# Reshaping an antibody's grip on Arenimonas glutaredoxin

This site on glutaredoxin from Arenimonas posed a mixed chemical problem. Exposed aromatic and aliphatic side chains lay beside arginines, acids and loop backbone, so an antibody Fv had to cover the nonpolar patches without stranding the polar groups. All structures and binding outcomes here were computed, and none was measured.

Target sequence: MYTTAVCPYCVAAKNFLKSRGAEWEEVRVDLDLEQRRQMMARTQRTSVPQIFVGETHVGGYDELVALDRAGGLKPLLEGQA

Starting Fv: VH: DVQLQESGPGLVKPSQSLSLTCSVTGYSITSRGYLNWIRQFPGNKLEWMGYILSIGLTDYNPSLKNRVSITRDTSKNQFFLKLNSVTAEDTARYYCTRNWDFDHYWGQGTLVTVSA VL: DIVMTQSQKFMSTSVGDRVSITCKASQNIYIDLAWYQQKPGQSPKLLIYSVEFRHTGVPDRFTGSGSGTDFTLTINNMKSEDLADYFCQQSTSLPLTFGAGTKLELK

Here is the predicted structure of the unmutated complex.
């Protein structure tokens, strides 16, 4: 998950993942330009959060919730075991 | 085509409350993003007052000492600023703004003068 | 609160010049810096976010640099339409805070 220090949507995404028993690795994009450039190149977005499961780009908070509602989140996470 | 337009009284007496409306067109305020109030004092100094998110969360500048509240009416696609117990130091041009991703929009601002 | 200091309130310049506007933060803000342009009678407009990235439609003569506490907005080949106030803004912590602005003027 790509995040910044001031990010209420990141907090919402983390709380959602925690409620589903999922874990995450956090990549801060506000500490230096390397990770900021990487996120923008991989996603074509400037907003955080940006969530990947392996190489699969889920998107941000809204996309995470929509994926889970469609029944796709748990299978995707299990495919990364 | 997104537009934000501030409206409200241009003159407010000291100790009263300032109330402003931001009317939004071309974008639903229930969509993700940050909806801010920012004011600009005489002499050009800018101050962030606070924001409200699409999910209803708010955060405020602590310098305003709980005098500020930001609310919204999604059925009218509007969000609001209320500033209590105003003084002459609250005289400024008040802007509503939106930012998310590549969307960075500012209203034209409305001048509010606090005077007896 | 993080204080953003723009030490030059006014800068005199000429069309075609290279102009550099500085901004200093009172504590480390890493790369959480944006630059805004404000022309007379207009609202501020985003120019640069995260130190160096140009917002959509911003000419490439605007470049940003710096990190930590010291940041610079550079205008290469100054044009008359670039005469404006310029503000830096940090987003490392709430409240979001702005510099006092630097006004570019013609000599």
């Amino acid at each position: 998950m790509y995040t910044t220090a001031v990010c209420p949507y990141c907090v919402a995404a983390k709380n959602f993942l925690k409620s589903r028993g999922a874990e995450w690795e956090e990549v801060r994009v506000d500490l230096d330009l390397e990770q900021r450039r990487q996120m923008m190149a991989r996603t074509q977005r400037t907003s955080v959060p940006q969530i990947f499961v392996g190489e699969t780009h889920v998107g941000g908070y809204d996309e995470l919730v929509a994926l889970d509602r469609a029944g796709g989140l748990k299978p995707l996470l299990e495919g990364q075991a | 085509d997104v537009q934000l337009q501030e409206s409200g009284p241009g003159l407010v007496k000291p100790s009263q409350s300032l109330s402003l409306t931001c009317s939004v067109t071309g974008y639903s305020i229930t969509s993700r993003g940050y909806l801010n109030w920012i004011r600009q004092f005489p002499g050009n100094k800018l101050e962030w007052m606070g924001y409200i998110l699409s999910i209803g969360l708010t955060d405020y500048n602590p310098s305003l000492k709980n005098r500020v509240s930001i609310t919204r009416d999604t059925s009218k696609n509007q969000f609001f600023l209320k500033l209590n117990s105003v003084t002459a130091e609250d005289t400024a041009r008040y802007y509503c703004t939106r930012n998310w991703d590549f969307d960075h929009y500012w209203g034209q601002g409305t001048l509010v003068t606090v005077s007896a | 609160d993080i204080v953003m200091t723009q030490s030059q309130k006014f800068m005199s310049t000429s069309v075609g010049d290279r102009v550099s506007i500085t901004c200093k933060a009172s504590q480390n803000i890493y790369i959480d810096l944006a630059w805004y342009q404000q022309k007379p009678g207009q609202s501020p407009k985003l120019l640069i976010y995260s130190v160096e990235f140009r917002h959509t439609g911003v000419p490439d003569r605007f470049t940003g640099s710096g990190s930590g506490t010291d940041f610079t907005l550079t205008i290469n080949n100054m044009k008359s339409e670039d005469l404006a106030d310029y503000f830096c803004q940090q987003s490392t912590s709430l409240p979001l805070t702005f510099g006092a602005g630097t006004k570019l003027e013609l000599k």

H: and L: mark the antibody's heavy and light chains, and unprefixed residues belong to the target. Numbering runs sequentially along each chain, following no antibody scheme. Each mutant was built on and compared with the reference, the best design so far, initially the starting Fv.

## H:D101→I / L:Y30→D

H:D101, in CDR-H3, formed a salt bridge with R45 and hydrogen-bonded to T46 and S47, while L:Y30, in CDR-L1, rested on L31. The pair's predicted effect on binding was strongly unfavorable. No reliable pose emerged, but isoleucine cannot reproduce a carboxylate's polar bonds, and aspartate is a poor partner for leucine.

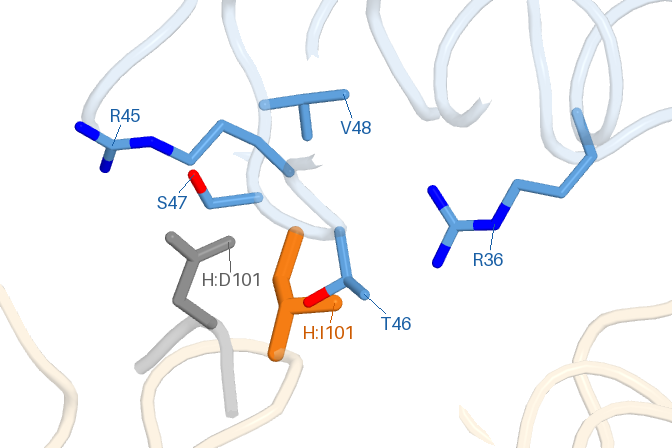
H:D101→I overlaid on the reference pose near R45, T46 and S47, with the old side chain gray, the new one orange and target residues blue. Dashes in these pictures mark polar contacts in a single prediction; a bond that most other predictions lack is treated as absent in the text.

## H:R32→K / L:E52→F / L:F53→V

H:R32, in CDR-H1, touched Y9 and paired with E63. In CDR-L2, L:E52 paired with R37, and L:F53 lay across L33, R36, R37 and M40. Given these mutations, the antibody was expected to bind far worse. The model could not place it with confidence; losing a salt bridge and a broad aromatic cover on that helix may have contributed.

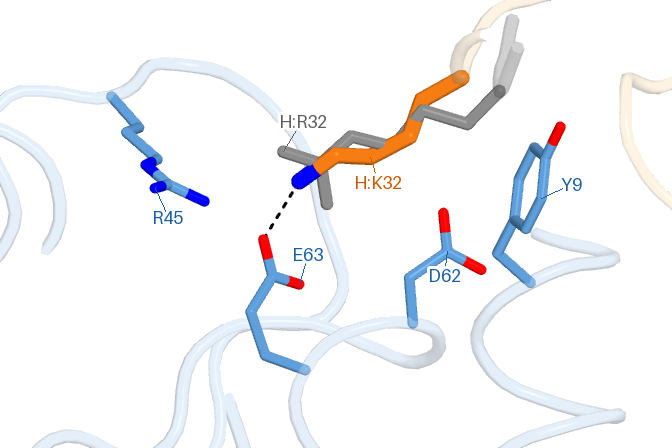
H:R32→K with Y9, R45, D62 and E63.

## H:D101→H / L:S91→L

H:D101 held the R45–S47 loop, whereas L:S91, in CDR-L3, only grazed V6. Predicted affinity was severely compromised. The pose was uncertain, though histidine's bulk and lack of negative charge plausibly suited that loop badly.

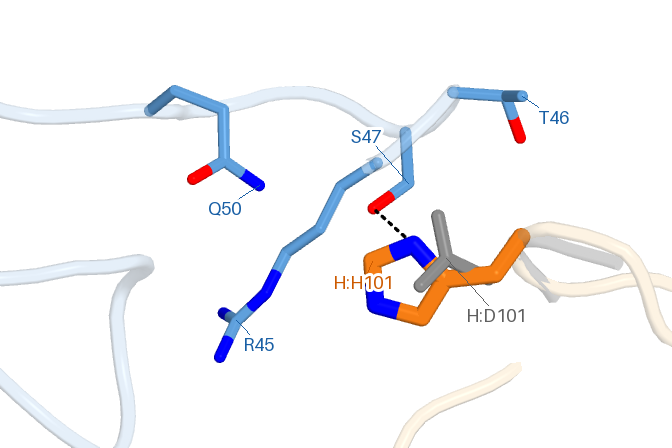
H:D101→H with R45, T46, S47 and Q50.

## L:D32→P

L:D32, in CDR-L1, sat against D30, acid beside acid. Binding was computed to be about the same, so the reference stayed. Proline still touched D30, but the H:D101 side-chain bond to T46 and the L:I31 contact with R36 disappeared, perhaps offsetting any relief of repulsion.

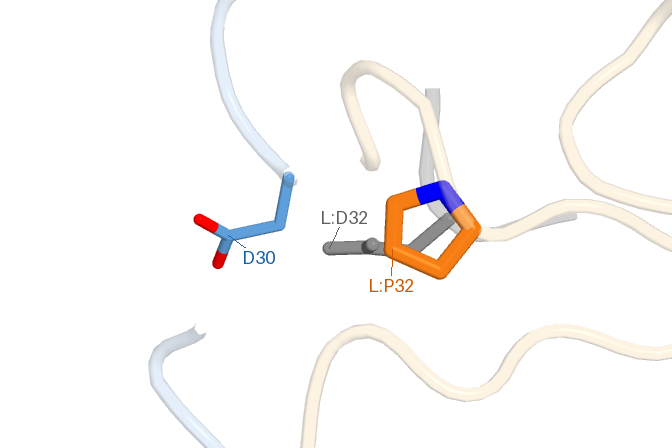
L:D32→P with D30.

## H:Y34→F / H:Y51→R / H:L53→F

H:Y34 in CDR-H1 and H:L53 in CDR-H2 both pressed on P8 and Y9, while H:Y51 brushed V6 and P8. These mutations were predicted to leave the antibody binding much less tightly. No dependable pose resulted. Added charge and bulk may have disrupted the fit around this nonpolar patch.

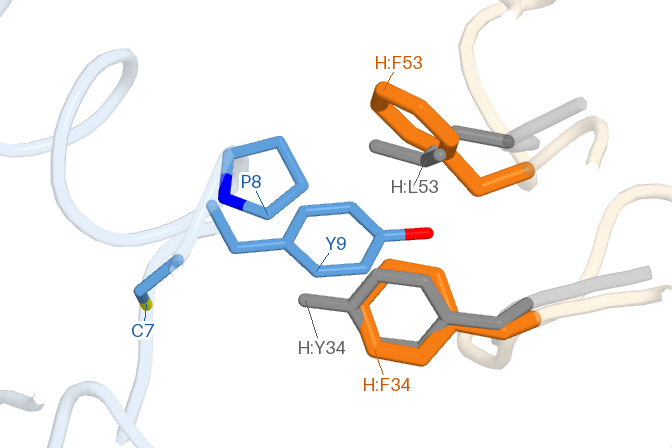
H:Y34→F and H:L53→F with C7, P8 and Y9.

## H:Y34→E / L:L94→M

H:Y34 covered P8 and Y9, and L:L94, in CDR-L3, met V6. With both replaced, binding was expected to be compromised. The model settled on no clear pose, but a carboxylate seemed a poor substitute for a ring lying against other rings.

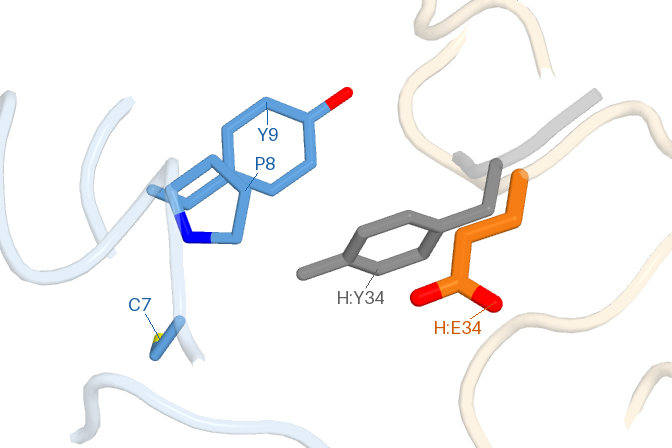
H:Y34→E with C7, P8 and Y9.

## H:I55→L / L:Y30→F

H:I55, in CDR-H2, touched Y9, and L:Y30 touched L31. The predicted effect was essentially null, and neither mutation was kept. Leucine reached Y61 as well as Y9, and phenylalanine stayed on L31, but L:I31 lost its backbone hydrogen bond to D30. Gain and loss may have cancelled.

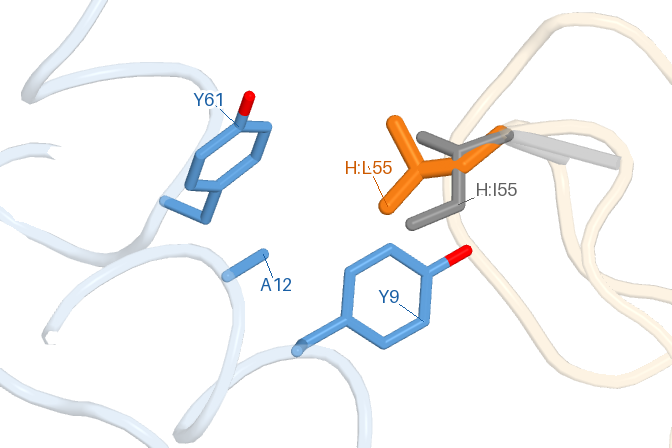
H:I55→L with Y9, A12 and Y61.

## H:L53→I / L:Y30→L / L:S50→R

H:L53 lay on P8 and Y9, L:Y30 lay on L31, and L:S50, in CDR-L2, hydrogen-bonded to R36. Given all three mutations, the antibody was predicted to bind worse. The aliphatic replacements kept their partners, although H:I55 and L:I31 lost contacts. The new arginine traded a hydrogen bond for a positive charge beside R36, making repulsion a plausible cause.

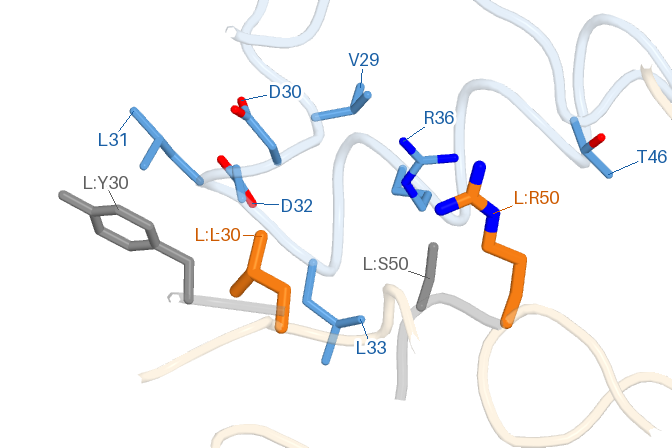
L:Y30→L and L:S50→R with D30, L31 and R36.

## H:D101→T / L:Y49→N

H:D101 gripped R45, T46 and S47, and the framework residue L:Y49 leaned on neighboring M40 and T46. Modelled affinity fell sharply. No trustworthy pose was found; shrinking both side chains may have left T46 and its surroundings poorly held.

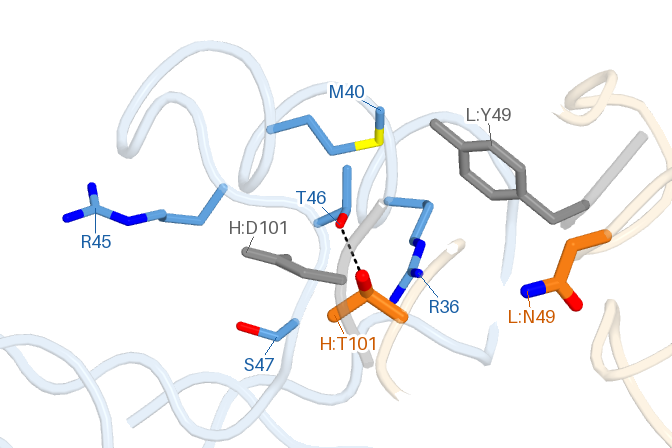
H:D101→T and L:Y49→N with M40, R45, T46 and S47.

## L:S93→K

L:S93, in CDR-L3, made only glancing contact with V6. Computed binding was essentially unaltered, and serine stayed. Lysine touched V6 just as lightly, suggesting a peripheral position.

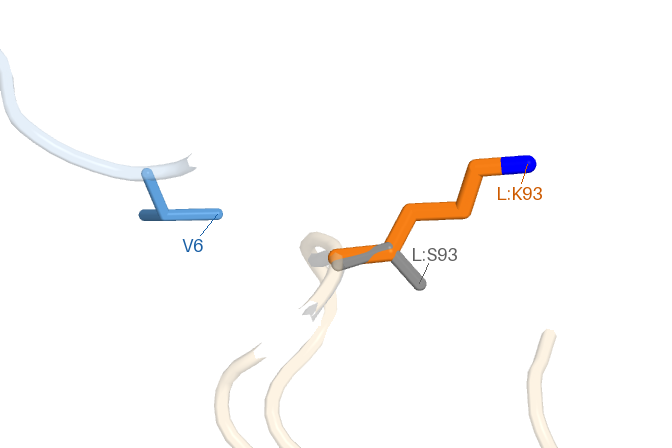
L:S93→K with V6.

## H:L53→I

H:L53, against P8 and Y9, was now changed alone. The mutation was predicted to leave the antibody binding more tightly, and this mutant became the reference. Isoleucine kept both partners, while H:I55 slipped off Y9 and L:I31 lost its L31 contact and backbone bond to D30, so the contacts did not explain the gain. The result did suggest that the light-chain mutations had hurt the earlier mutant containing H:L53→I.

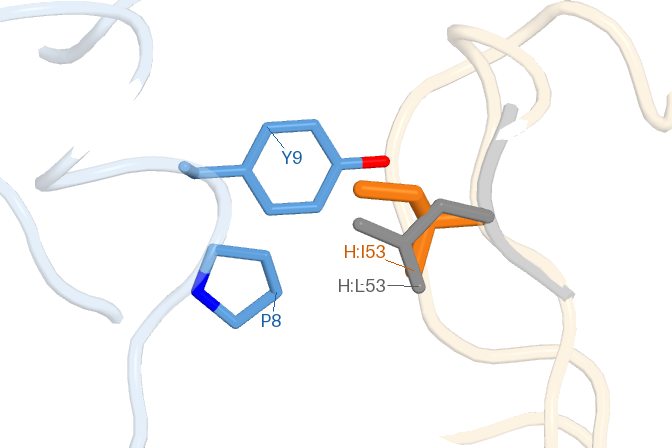
H:L53→I with P8 and Y9.

## H:I55→L / L:D32→N

H:I55 now only skimmed A12 and Y61, and L:D32 still faced the like charge of D30. With these mutations, binding was expected to improve, and both were carried forward. Leucine packed against Y9 and Y61, asparagine hydrogen-bonded to the D30 backbone, and L:I31 regained L31. An amide can donate a hydrogen bond where a carboxylate cannot, which may have helped, but neither mutation was tested alone.

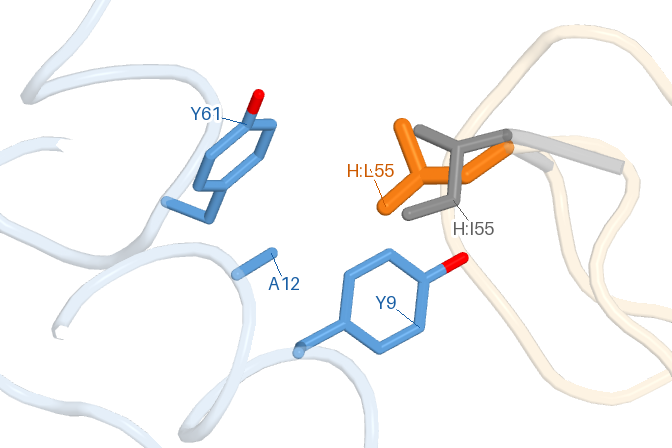
H:I55→L with Y9, A12 and Y61.

## L:T92→R

L:T92, in CDR-L3, lay at the fringe of A5 and V6. The predicted effect was negligible, and the reference stood. Arginine came near R28, and L:N32 lost its packing on D30. Like charges were apparently tolerated at this edge.

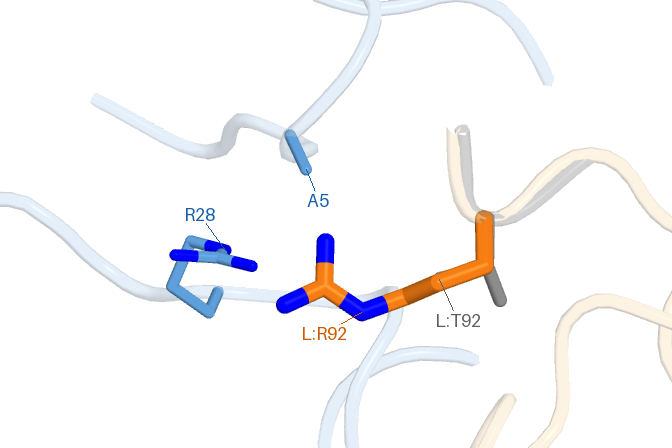
L:T92→R with A5 and R28.

## H:S54→I

H:S54, in CDR-H2, hydrogen-bonded to Y9 through both backbone and side chain. Given isoleucine here, the antibody was expected to bind far worse. The backbone bond survived, but packing replaced the hydroxyl's bond and H:L55 lost Y9. With these neighbors, the extra nonpolar contact apparently could not cover the losses.

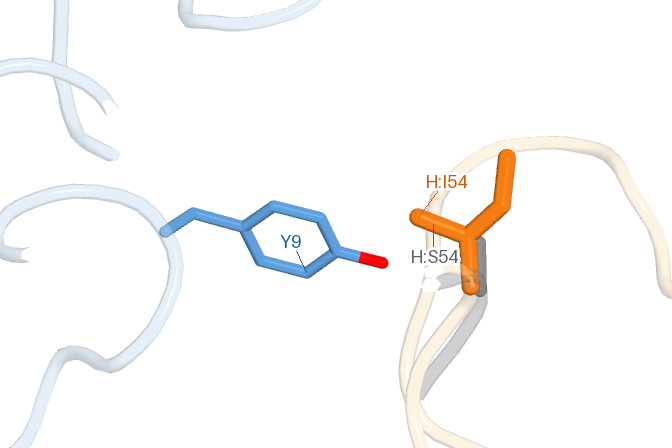
H:S54→I with Y9.

## H:R32→I / H:Y51→W / H:S54→I

H:R32 touched Y9 and paired with E63 but also lay near positive R45. H:Y51 now packed on P8, and H:S54 hydrogen-bonded to Y9. Predicted affinity improved, and all three mutations entered the reference.

H:I32 packed on Y9 and D62, shedding both the salt bridge and the like-charge encounter. H:W51 spanned V6 and P8, and H:I54 lay on Y9, while H:I53 lost P8 and H:L55 lost Y9. Since H:S54→I alone had been harmful, its companions either outweighed its cost or changed the setting to suit it.

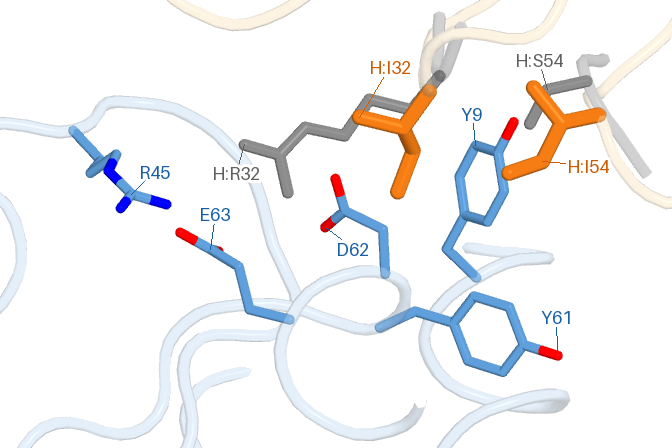
H:R32→I and H:S54→I with Y9, R45, D62 and E63.

## H:I32→V / H:D101→T

H:I32 touched Y9 and D62, while H:D101 packed on R45 and S47 and hydrogen-bonded to T46 and S47. Much weaker binding was computed. Valine retained both partners, whereas threonine bonded only to T46. That pointed to the loss of aspartate, in line with the other mutants lacking it.

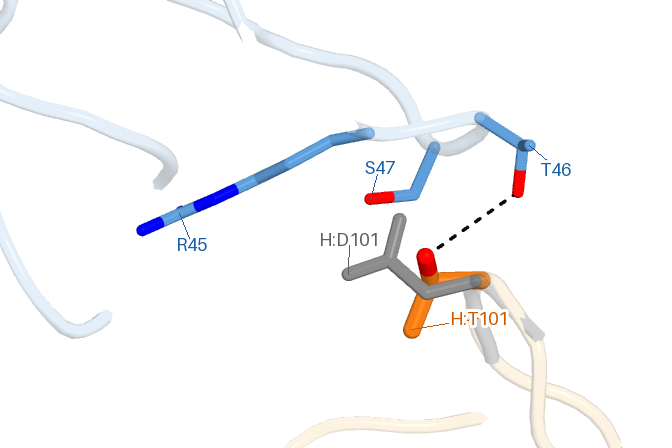
H:D101→T with R45, T46 and S47.

## H:F102→K / H:D103→E / L:Y49→E

In CDR-H3, H:F102 rested on T46 and H:D103 had no lasting target contact; L:Y49 covered M40 and T46. The mutant was predicted to bind about as tightly as the reference and was not adopted. Lysine bonded to the Q44 backbone, L:E49 paired with R36, and both touched T46, while H:E103 remained unengaged. However, the M40 contact was lost, and H:D101 gave up S47 for another bond to T46, so the changes may have balanced.

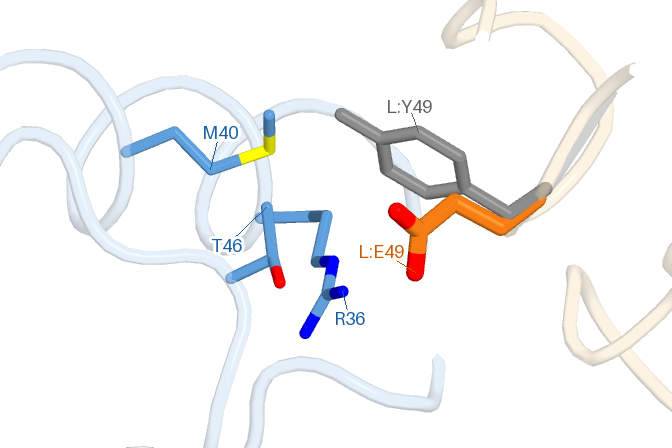
L:Y49→E with R36, M40 and T46.

## H:N99→D / H:F102→K / L:Y49→E

H:N99, in CDR-H3, had no persistent target partner, while H:F102 and L:Y49 flanked T46. With these mutations, modelled binding was little changed, and the reference was retained. H:D99 found no partner either. The Q44 bond and R36 salt bridge reappeared, as did the losses at M40 and S47, again suggesting an even trade.

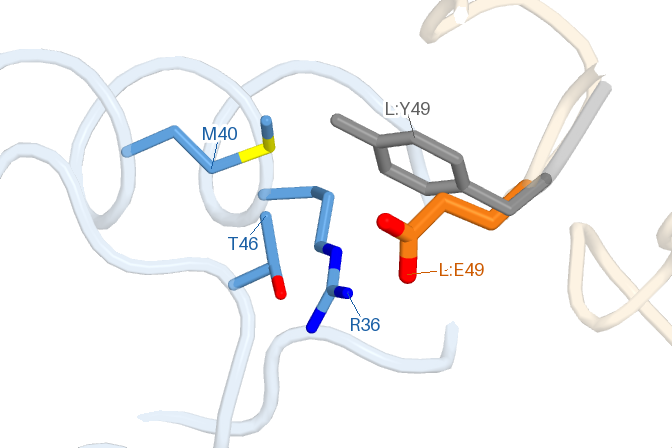
L:Y49→E with R36, M40 and T46.

## What this target wants from a binder

The best design carried H:R32→I / H:Y51→W / H:L53→I / H:S54→I / H:I55→L / L:D32→N. It had a confidently modelled interface and was predicted to bind far better than the starting Fv.

Final Fv: VH: DVQLQESGPGLVKPSQSLSLTCSVTGYSITSIGYLNWIRQFPGNKLEWMGWIIILGLTDYNPSLKNRVSITRDTSKNQFFLKLNSVTAEDTARYYCTRNWDFDHYWGQGTLVTVSA VL: DIVMTQSQKFMSTSVGDRVSITCKASQNIYINLAWYQQKPGQSPKLLIYSVEFRHTGVPDRFTGSGSGTDFTLTINNMKSEDLADYFCQQSTSLPLTFGAGTKLELK

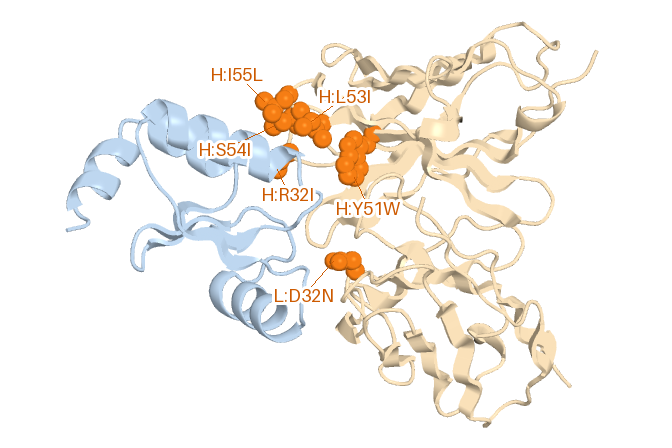
The final complex, with the target pale blue, the antibody pale orange and side chains differing from the start as orange spheres.

The predictions favored a largely nonpolar cradle around V6, P8, Y9 and Y61: aromatics at H:34, H:51 and H:100, and branched aliphatics at H:32, H:53 and H:55. Isoleucine at H:54 was acceptable only alongside the mutations at H:32 and H:51.

The R45–S47 loop appeared to want aspartate at H:101. Every mutant lacking it was predicted to bind far worse, although each also carried a second mutation. Nearby, H:102 and L:49 accepted either aromatics or a lysine and glutamate introduced together.

On the light chain, the favored design placed nonpolar L:Y30 and L:I31 against L31, a neutral hydrogen-bond donor at L:32 beside D30, and serine at L:50 beside R36. L:E52 paired with R37, and L:F53 covered the helix from L33 to M40. The peripheral L:92 and L:93 tolerated basic residues without predicted benefit.

Judging from combined mutations, the predictions argued against charges facing the P8–Y9 patch, arginine beside R36, and stripping CDR-L2 of its acid and aromatic ring together.